A nanobody against a bacterial peroxiredoxin

We start with a nanobody of 114 residues, modelled against a mostly helical patch on a bacterial peroxiredoxin. The structures are computed, so every effect on binding described here is a prediction and not a measurement.

The target sequence: MAKKLLIMLVNTDPRNGEELGAPFFQASVAAAMDYEVEVVCTATAGRLMKKGVAEKLVVKEGSPKTVYDFIKEAHEAGVKFLCCSPNLDLFDMTKEDLIPECSGIVGGAYVIEEVMEGDNTKVLSY

The starting nanobody, numbered sequentially and not by an antibody scheme: QVQLQESGGGLVQAGGSLRLSCAASGSTSTFYWMGWYRQAPGKQREFVAISSLLFPEYAGSVKGRFTISRDNAKNTVYLQMNSLEPEDTAVYYCNVRQNQQKYWGQGTQVTVSA

Computed backbone of the complex, before any changes:
Amino acid sequence: MAKKLLIMLVNTDPRNGEELGAPFFQASVAAAMDYEVEVVCTATAGRLMKKGVAEKLVVKEGSPKTVYDFIKEAHEAGVKFLCCSPNLDLFDMTKEDLIPECSGIVGGAYVIEEVMEGDNTKVLSY
Amino acid sequence: QVQLQESGGGLVQAGGSLRLSCAASGSTSTFYWMGWYRQAPGKQREFVAISSLLFPEYAGSVKGRFTISRDNAKNTVYLQMNSLEPEDTAVYYCNVRQNQQKYWGQGTQVTVSA
């Protein structure tokens, strides 16, 4: 059975693009190593799942590559992006506002179930 | 439909070298992720090396001995394997990823004799 990596974006501030490179790099590498990888965007990071947000952010000033480009590359590798359900209200989003790379909406029960009952699930938090 | 063809496998003595190639066809776009995996008899397929357009990554067991490279114009990925050991004996598979789909080649046999 393939191991799963669950990446929690909790403290990642979208206004500081430099913080966004590391989690997406690690997610992409894990997917490329053929692990199952999910990124759960919570708190302020939930904003990244709204259309129009990540494409205006860069990890490095002056770079032509946006945060959305990192998301697309990770998604192309097989990474699943999940939006936390409270973020829909917090950022005035509906399901139709989510980027196509977002695979779904999850709540706290999903996260706890994965952490507590996933025999092959490992967790990283950023 | 993406199609992958590996080549360059063979029989080599320990300490020797081989260079694997994998050409991808059926897409005009450059693949961001191209990689190499291997499977020994009775074992699960394992990661060997992956190359994005920006960086390579290697399994710890091959780092320093194997080098991944690519020719984006030909949609081709290579694996230079130096200092080969009998434990490197496996079928080597190339892989590309597109739109969350994984595409695998049929594999090329590498056999390293003592």
């Amino acid at each position: 059975m393939a191991k799963k990596l669950l990446i929690m974006l909790v403290n990642t501030d979208p206004r500081n693009g430099e913080e966004l490179g590391a989690p997406f790099f690690q997610a992409s590498v894990a997917a490329a190593m053929d692990y199952e990888v999910e990124v759960v965007c919570t708190a302020t990071a939930g904003r990244l799942m709204k259309k129009g947000v990540a494409e205006k952010l860069v990890v490095k000033e002056g770079s032509p590559k946006t945060v959305y480009d990192f998301i697309k590359e990770a998604h192309e590798a097989g990474v699943k992006f999940l939006c936390c359900s409270p973020n829909l209200d917090l950022f005035d989003m509906t399901k139709e506002d989510l980027i196509p790379e977002c695979s779904g909406i999850v709540g706290g029960a999903y996260v706890i179930e994965e952490v507590m009952e996933g025999d092959n699930t490992k967790v990283l938090s950023y | 439909q993406v199609q992958l063809q590996e080549s360059g496998g063979g029989l080599v003595q320990a300490g020797g070298s081989l260079r694997l190639s994998c050409a991808a066809s059926g897409s005009t776009s450059t693949f961001y992720w191209m990689g190499w995996y291997r499977q020994a008899p009775g074992k699960q397929r394992e990661f060997v090396a992956i190359s994005s357009l920006l960086f390579p990554e290697y399994a710890g067991s091959v780092k320093g001995r194997f080098t991944i490279s690519r020719d984006n114009a030909k949609n081709t990925v290579y694996l230079q394997m130096n200092s080969l050991e009998p434990e490197d004996t496996a079928v080597y598979y190339c892989n590309v990823r597109q739109n969350q789909q994984k595409y695998w080649g049929q594999g090329t046999q590498v056999t390293v004799s003592a």

In CDR1, Tyr32 hydrogen-bonds to the target's Lys65 and Glu73, while Trp33 lies against its Ser28, Ala32 and Ala77. The binder's framework joins in, with Tyr37 bonding to the backbone of target Ala32 and Phe47 resting on target Met33. From CDR2, Ile50, Phe55 and Glu57 meet the target's Ala32, Phe25 and Val29, respectively. In CDR3, Arg97 and Lys102 form salt bridges with target Asp34, and Gln100 bonds to target His75. Each mutant is compared with the best design so far, the incumbent.

1. With R97Y, in CDR3, computed binding goes down. The arginine pairs with the target's Asp34 and hydrogen-bonds to the backbone of its Ala31 and Ala77. Tyrosine cannot supply that charge, which may matter in this setting, but the mutant has no reliable modelled placement to check. The starting design stays.

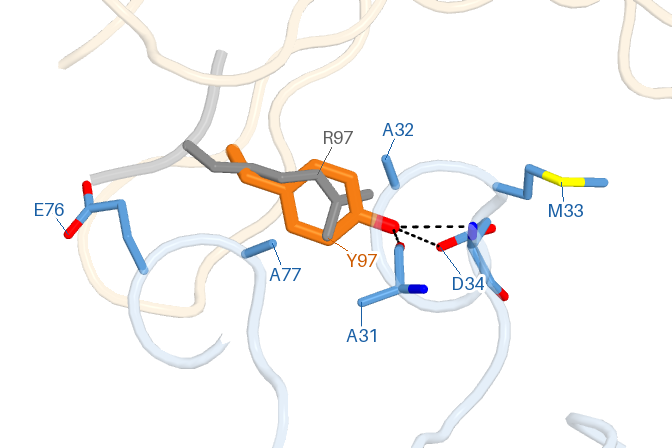
R97Y near target Ala31, Asp34 and Ala77, with the old side chain gray, the new one orange and the target's residues blue. These views use one predicted model apiece and draw its polar contacts as dashes; the text follows the consensus of the predictions, so the two can differ.

2. Y32R/I50L is predicted to bind more weakly and is dropped. In the incumbent, Tyr32 bonds to target Lys65 and Glu73, and Ile50 touches target Ala32. An arginine could be repelled by that lysine, but the pose is too uncertain to say which edit is responsible.

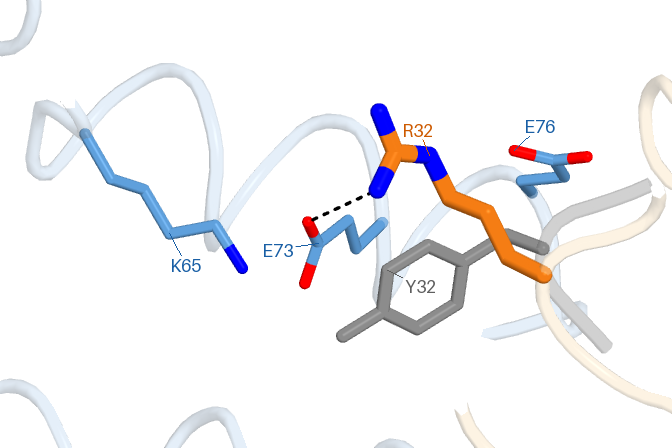
Y32R beside the target's Lys65, Glu73 and Glu76.

3. F55Y, in CDR2, leaves computed binding essentially unchanged. Either ring rests against target Phe25, and the added hydroxyl finds no partner on the target. Elsewhere, the binder's Gln100 loses its bond to the backbone of target Val79. We keep the incumbent.

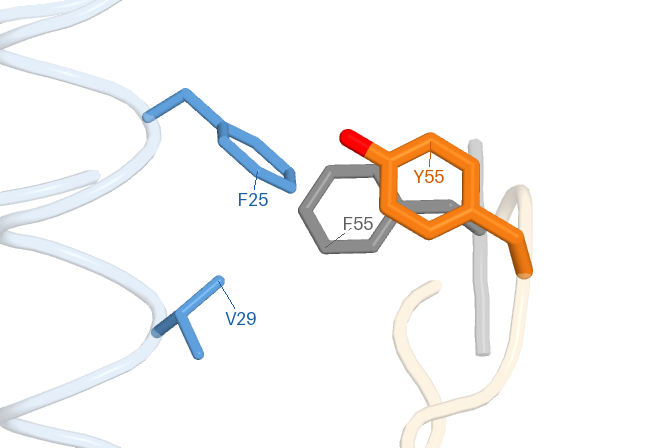
F55Y with the target's Phe25 and Val29.

4. W33L, in CDR1, sends computed binding up sharply and gives us a new incumbent. Leucine stays against target Ser28 and touches Glu73, giving up tryptophan's contacts with Ala32 and Ala77 and its bond to the Glu73 backbone. The binder's Tyr32 loses its bond to Glu73 but reaches target Glu76, and its Leu53 now meets target Lys65 and Asp69. The smaller side chain may let the neighbouring loops settle closer.

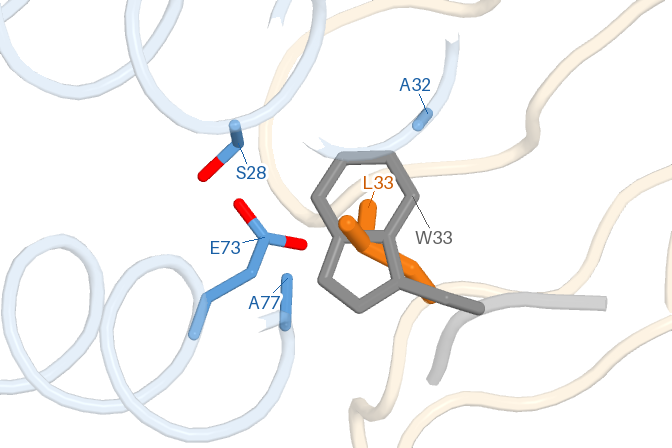
W33L among the target's Ser28, Ala32, Glu73 and Ala77.

5. Under R97L/Q98N, both in CDR3, computed binding goes down. Leu97 lies against target Ala32 and Ala77 but cannot make arginine's backbone hydrogen bonds or its salt bridge to Asp34. Asn98 gains a bond to target Glu76, which the glutamine only grazes. The losses plausibly outweigh that gain, though the edits are not separated. Neither is kept.

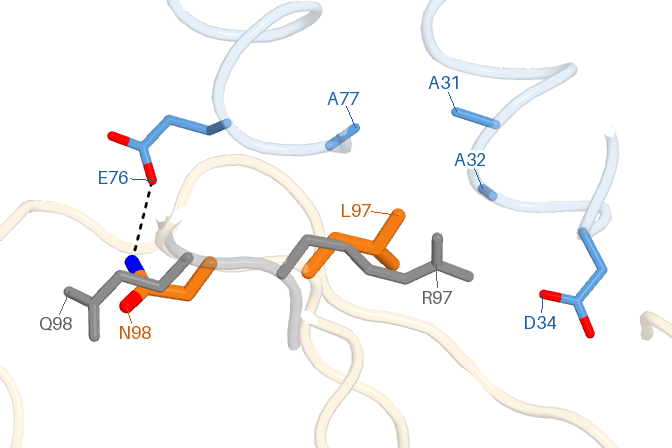
R97L/Q98N with the target's Ala31, Ala32, Asp34, Glu76 and Ala77.

6. The F55Q mutant is predicted to bind more tightly and takes over. Glutamine touches target Phe25 as phenylalanine does, while the binder's Glu57 loses contact with target Val29. These contacts do not explain the gain, but position 55 evidently needs no aromatic ring.

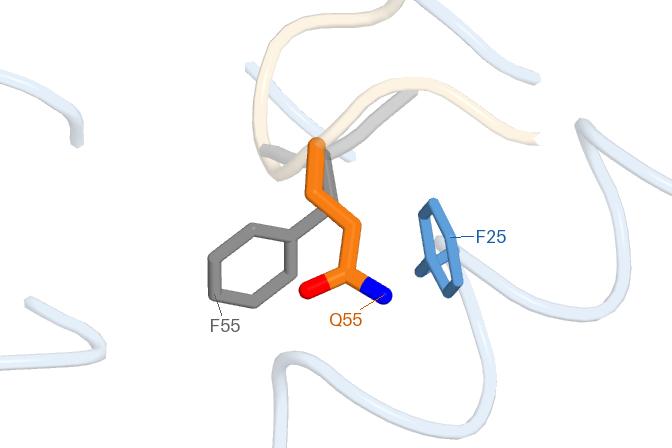
F55Q next to the target's Phe25.

7. Computed binding goes up with L54Q/R97Y/N99K, and all three edits are carried forward. In CDR2, Gln54 keeps leucine's contacts with target Phe25 and Phe70 and adds a hydrogen bond to the backbone of Gly21. Tyr97 gives up the Asp34 salt bridge but still bonds to the backbone of target Ala32. Lys99, like the asparagine, bonds to target Glu76 through its own backbone. The binder's Tyr37 and Gln100 also gain bonds, to the target's Asp34 backbone and His75. So R97Y, unfavourable alone in the starting design, is acceptable in this company, although no single edit can take the credit.

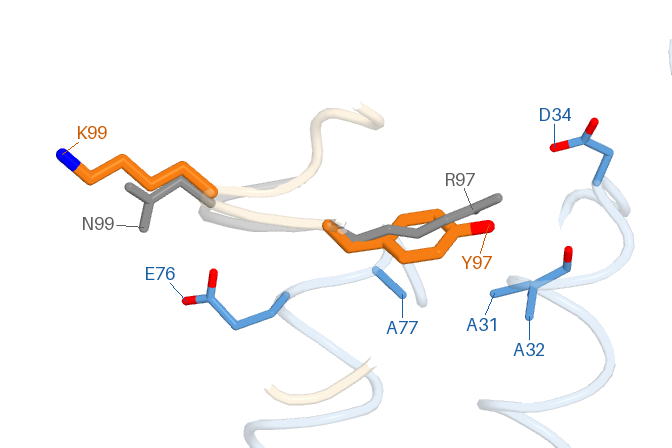
R97Y and N99K near the target's Ala31, Ala32, Asp34, Glu76 and Ala77.

8. Y32H/Q54L is predicted to bind far more weakly, and the incumbent stands. His32 gains a hydrogen bond to target Glu76, while Leu54 keeps target Phe25 and Phe70 but loses Gly21 altogether. The bonds from binder Tyr37 to the Asp34 backbone and from binder Lys99 to Glu76 also disappear. Removing the glutamine's amide is a plausible cause, but the histidine may contribute.

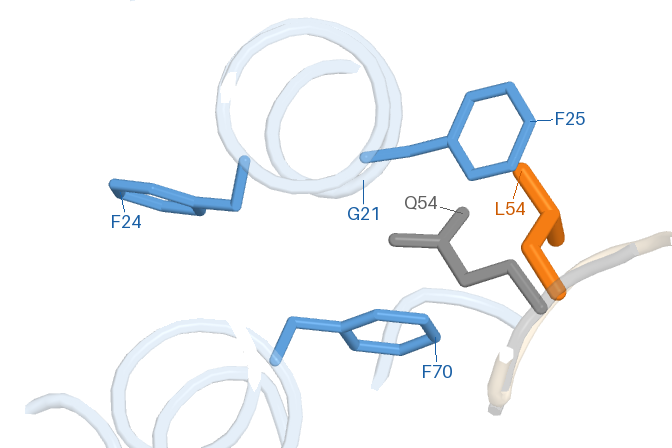
Q54L with the target's Gly21, Phe24, Phe25 and Phe70.

9. For I50V/Q101V, computed binding goes up, making this mutant the incumbent. Valine at 50, in CDR2, touches target Ala32 just as isoleucine does. Position 101, in CDR3, hardly reaches target Glu76 either way, and binder Tyr97 slips off Ala32. Nothing in these contacts accounts for the improvement or tells us which valine matters.

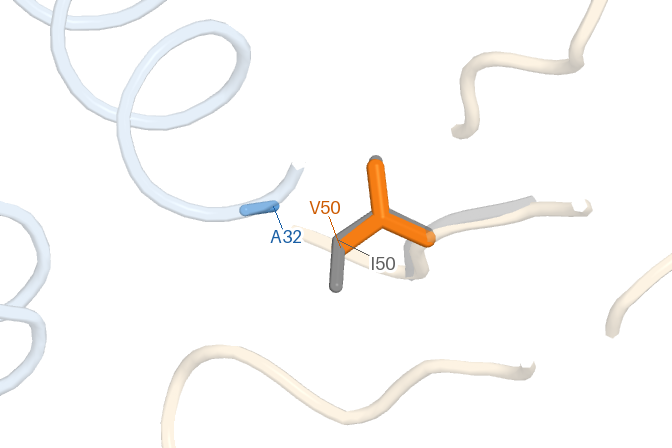
I50V beside the target's Ala32.

10. L53A, in CDR2, brings computed binding down steeply and is discarded. Leucine spreads across the target's Lys65, Asp69, Phe70 and Glu73, while its backbone bonds to Lys65 and Glu73. Alanine keeps only the Phe70 contact and the Glu73 bond. A methyl group is probably too small to cover this patch, where even the charged residues offer nonpolar stretches of side chain.

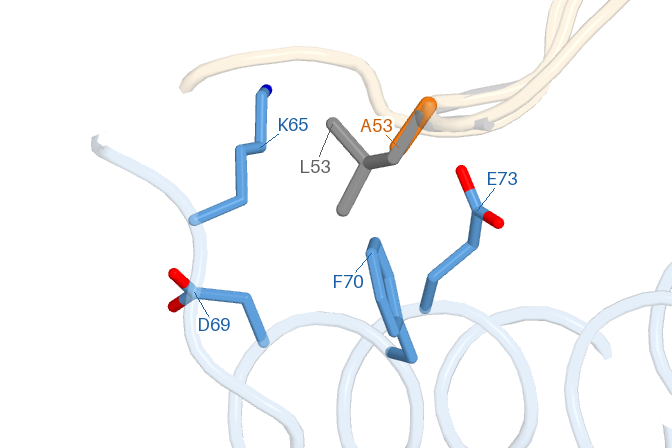
L53A facing the target's Lys65, Asp69, Phe70 and Glu73.

11. E57R/Q98E is predicted to bind much more weakly, so we keep neither edit. In the incumbent, Glu57 of CDR2 lies against target Phe25 and Val29, and Gln98 sits at the fringe of target Glu76. The edits reverse one charge and put a new acid near that glutamate. Either could hurt, but without a dependable pose this remains conjecture.

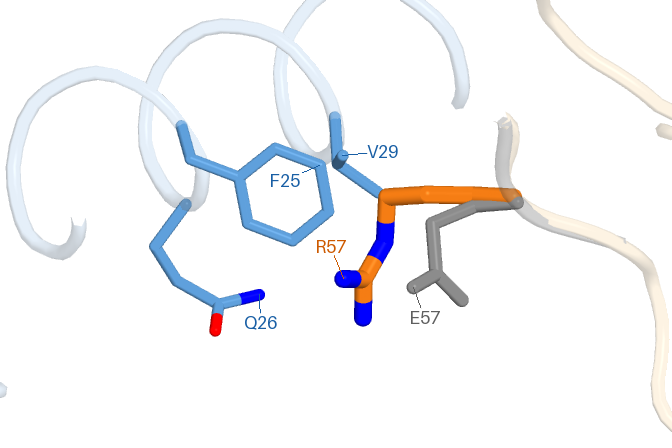
E57R laid onto the earlier design's pose, with the target's Phe25, Gln26 and Val29.

12. With Y97I, computed binding goes down a long way, and tyrosine stays. In this incumbent, Tyr97 bonds to the backbone of target Ala31 and rests on Ala77. Isoleucine keeps only the Ala77 contact. The binder's Tyr37 also loses its packing against target Asp34, and Gln100 its bond to the His75 backbone. Position 97 seems to need the reach and polar tip to bond with the target's main chain.

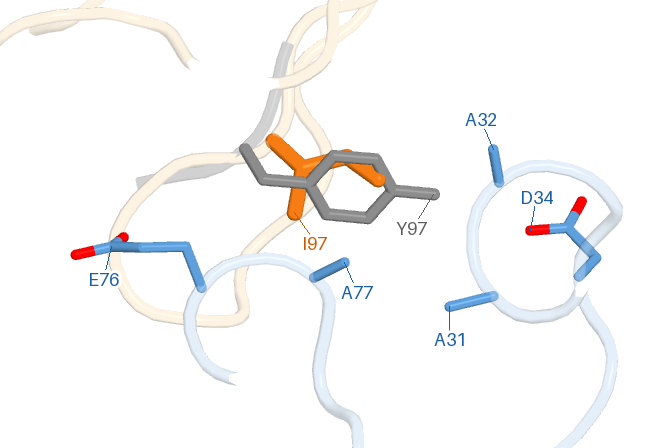
Y97I near the target's Ala31, Ala32, Asp34 and Ala77.

13. The L53H/Q54M mutant is predicted to bind far more weakly and is set aside. His53 loses target Asp69 and the backbone bond to Lys65. Met54 still meets target Phe25 and Phe70 but no longer holds Gly21, and binder Tyr37 loses a bond to target Asp34. Both edited positions give something up, so we cannot divide the blame.

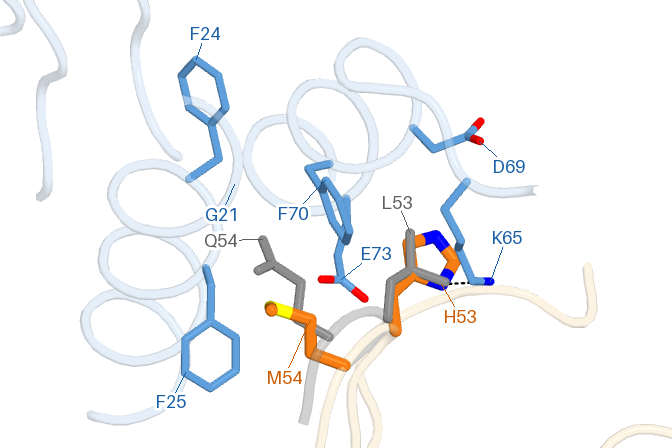
L53H/Q54M with the target's Gly21, Phe25, Lys65, Asp69, Phe70 and Glu73.

14. On L53Y, computed binding goes down heavily, leaving leucine in place. Tyrosine touches the same target residues, Lys65, Asp69, Phe70 and Glu73, though the backbone bond to Lys65 is gone. Touching the same neighbours is evidently not enough, and a broad, flat ring may sit poorly where leucine fits.

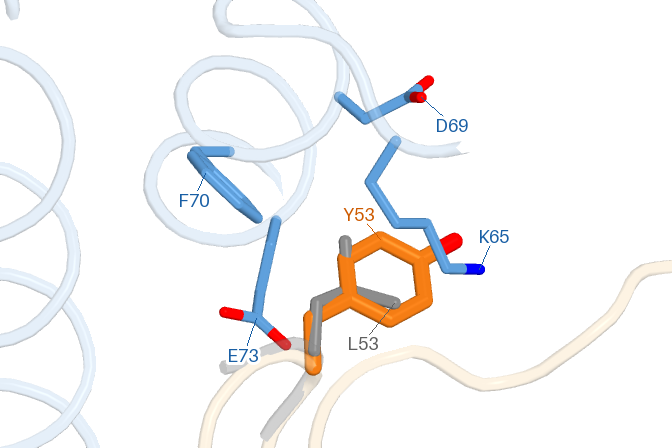
L53Y against the target's Lys65, Asp69, Phe70 and Glu73.

15. L53T is predicted to bind much more weakly and is not adopted. Threonine hydrogen-bonds to target Lys65 and Glu73, but of leucine's packing only that with Glu73 survives. Next door, binder Gln54 lets go of target Gly21, and Tyr37 loses a bond to target Asp34. Polar bonds at this position apparently cannot replace a well-fitted hydrophobic side chain.

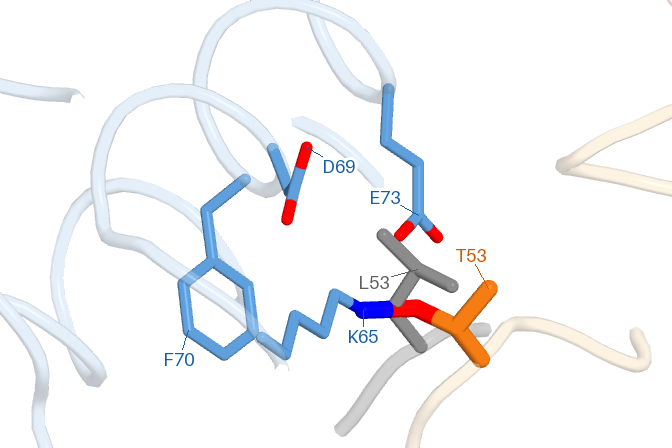
L53T beside the target's Lys65, Asp69, Phe70 and Glu73.

16. Computed binding goes down with Q54F, so glutamine remains. A ring might seem a natural partner for target Phe25 and Phe70, and it does touch both, but the contact and backbone bond with Gly21 are lost. Because this edit comes alone, it is good evidence that the amide is useful, probably by bonding to main chain that a glycine leaves accessible.

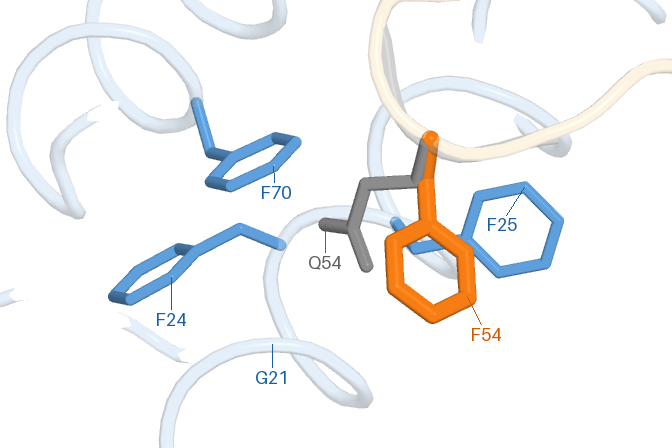
Q54F among the target's Gly21, Phe24, Phe25 and Phe70.

17. Y97L is predicted to bind more weakly, and the incumbent holds. Leucine touches target Ala32 and Ala77 but cannot bond to the Ala31 backbone. The binder's Tyr37 also comes away from target Asp34, and Gln100 loses its packing against target His75. The penalty is milder than with isoleucine, yet both point to the value of a hydrogen-bond donor here.

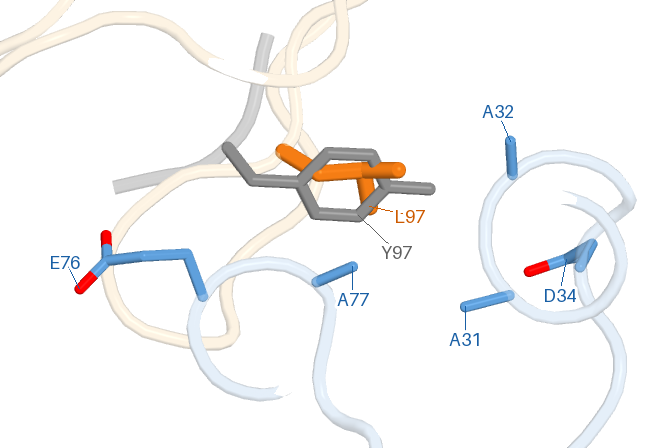
Y97L with the target's Ala31, Ala32, Asp34 and Ala77.

18. L53P/Q54Y drives computed binding far down and is rejected. Proline has no backbone NH and restricts the loop's shape, at a position whose backbone bonds to target Lys65 and Glu73. Tyrosine replaces the amide that holds target Gly21. Both are plausible costs, but the model cannot place this mutant with any certainty.

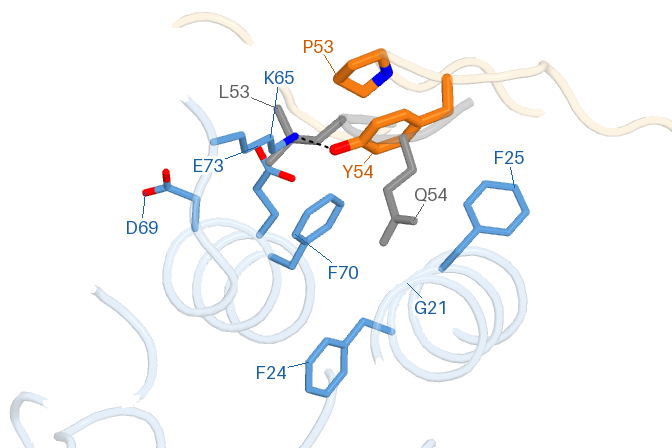
L53P/Q54Y near the target's Gly21, Phe25, Lys65, Asp69, Phe70 and Glu73.

19. With Y32F/L53M, computed binding goes down, and neither edit is retained. Phe32 keeps target Glu73 and Glu76 but loses tyrosine's contact with Lys72. Met53 covers the same target residues as leucine, without the backbone bond to Lys65, and binder Gln54 packs less against target Gly21. The drop is smaller than for the other replacements of Leu53, perhaps because methionine resembles it most, though the second edit clouds the comparison.

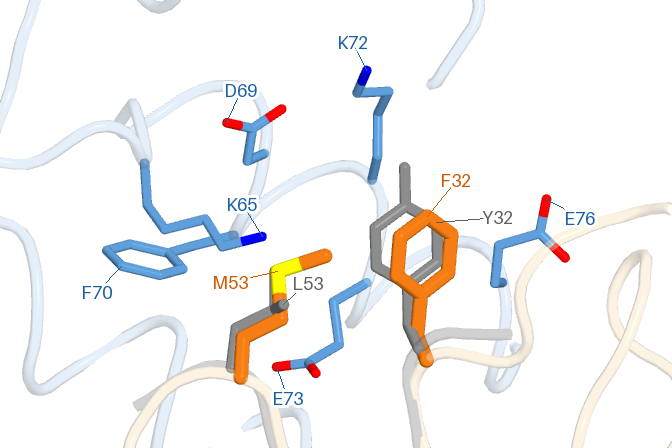
Y32F/L53M with the target's Lys65, Asp69, Phe70, Lys72, Glu73 and Glu76.

The best design overall is the mutant from step 9, which carries W33L/I50V/L54Q/F55Q/R97Y/N99K/Q101V. It is predicted to bind far more tightly than the starting nanobody, and its interface is modelled with confidence.

Its sequence: QVQLQESGGGLVQAGGSLRLSCAASGSTSTFYLMGWYRQAPGKQREFVAVSSLQQPEYAGSVKGRFTISRDNAKNTVYLQMNSLEPEDTAVYYCNVYQKQVKYWGQGTQVTVSA

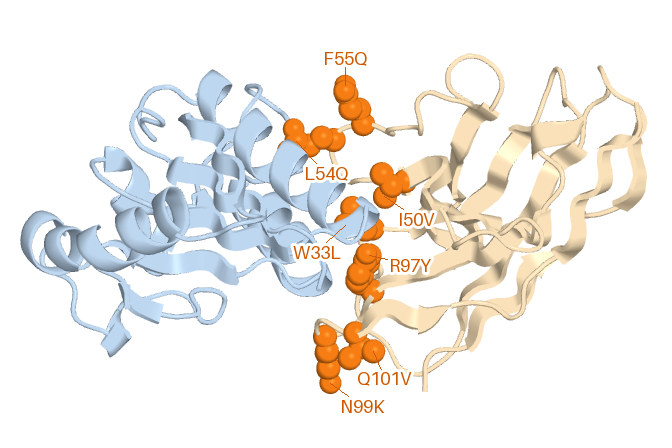
The whole final complex, with the target pale blue, the binder pale orange and the side chains that differ from the start as orange spheres.

So what does this target want from a binder? The predictions favour a close hydrophobic fit beside hydrogen bonds to its main chain. At binder position 53 they favour leucine, spanning the target's Lys65, Asp69, Phe70 and Glu73. At 54 they favour glutamine, which lies against target Phe25 and Phe70 while bonding to Gly21. At 97 they favour a long side chain with a hydrogen-bond donor, here tyrosine, reaching the backbone around target Ala31. Leucine does much better than tryptophan at 33, and glutamine better than phenylalanine at 55.

Around these, the binder's Tyr37 and Lys102 hold target Asp34, Phe47 covers target Met33, and Tyr32, Lys99 and Gln100 engage the target's stretch from Lys72 to Gly78. Lysine at 99 and the valines at 50 and 101 arrive only in combinations, so their individual worth is unknown.

The predictions argue against small, polar or aromatic replacements at 53, purely hydrophobic side chains at 54, and aliphatic ones at 97. They also favour judging each edit in its current surroundings, since the same tyrosine at 97 lowers computed binding in the starting design and belongs to the best one.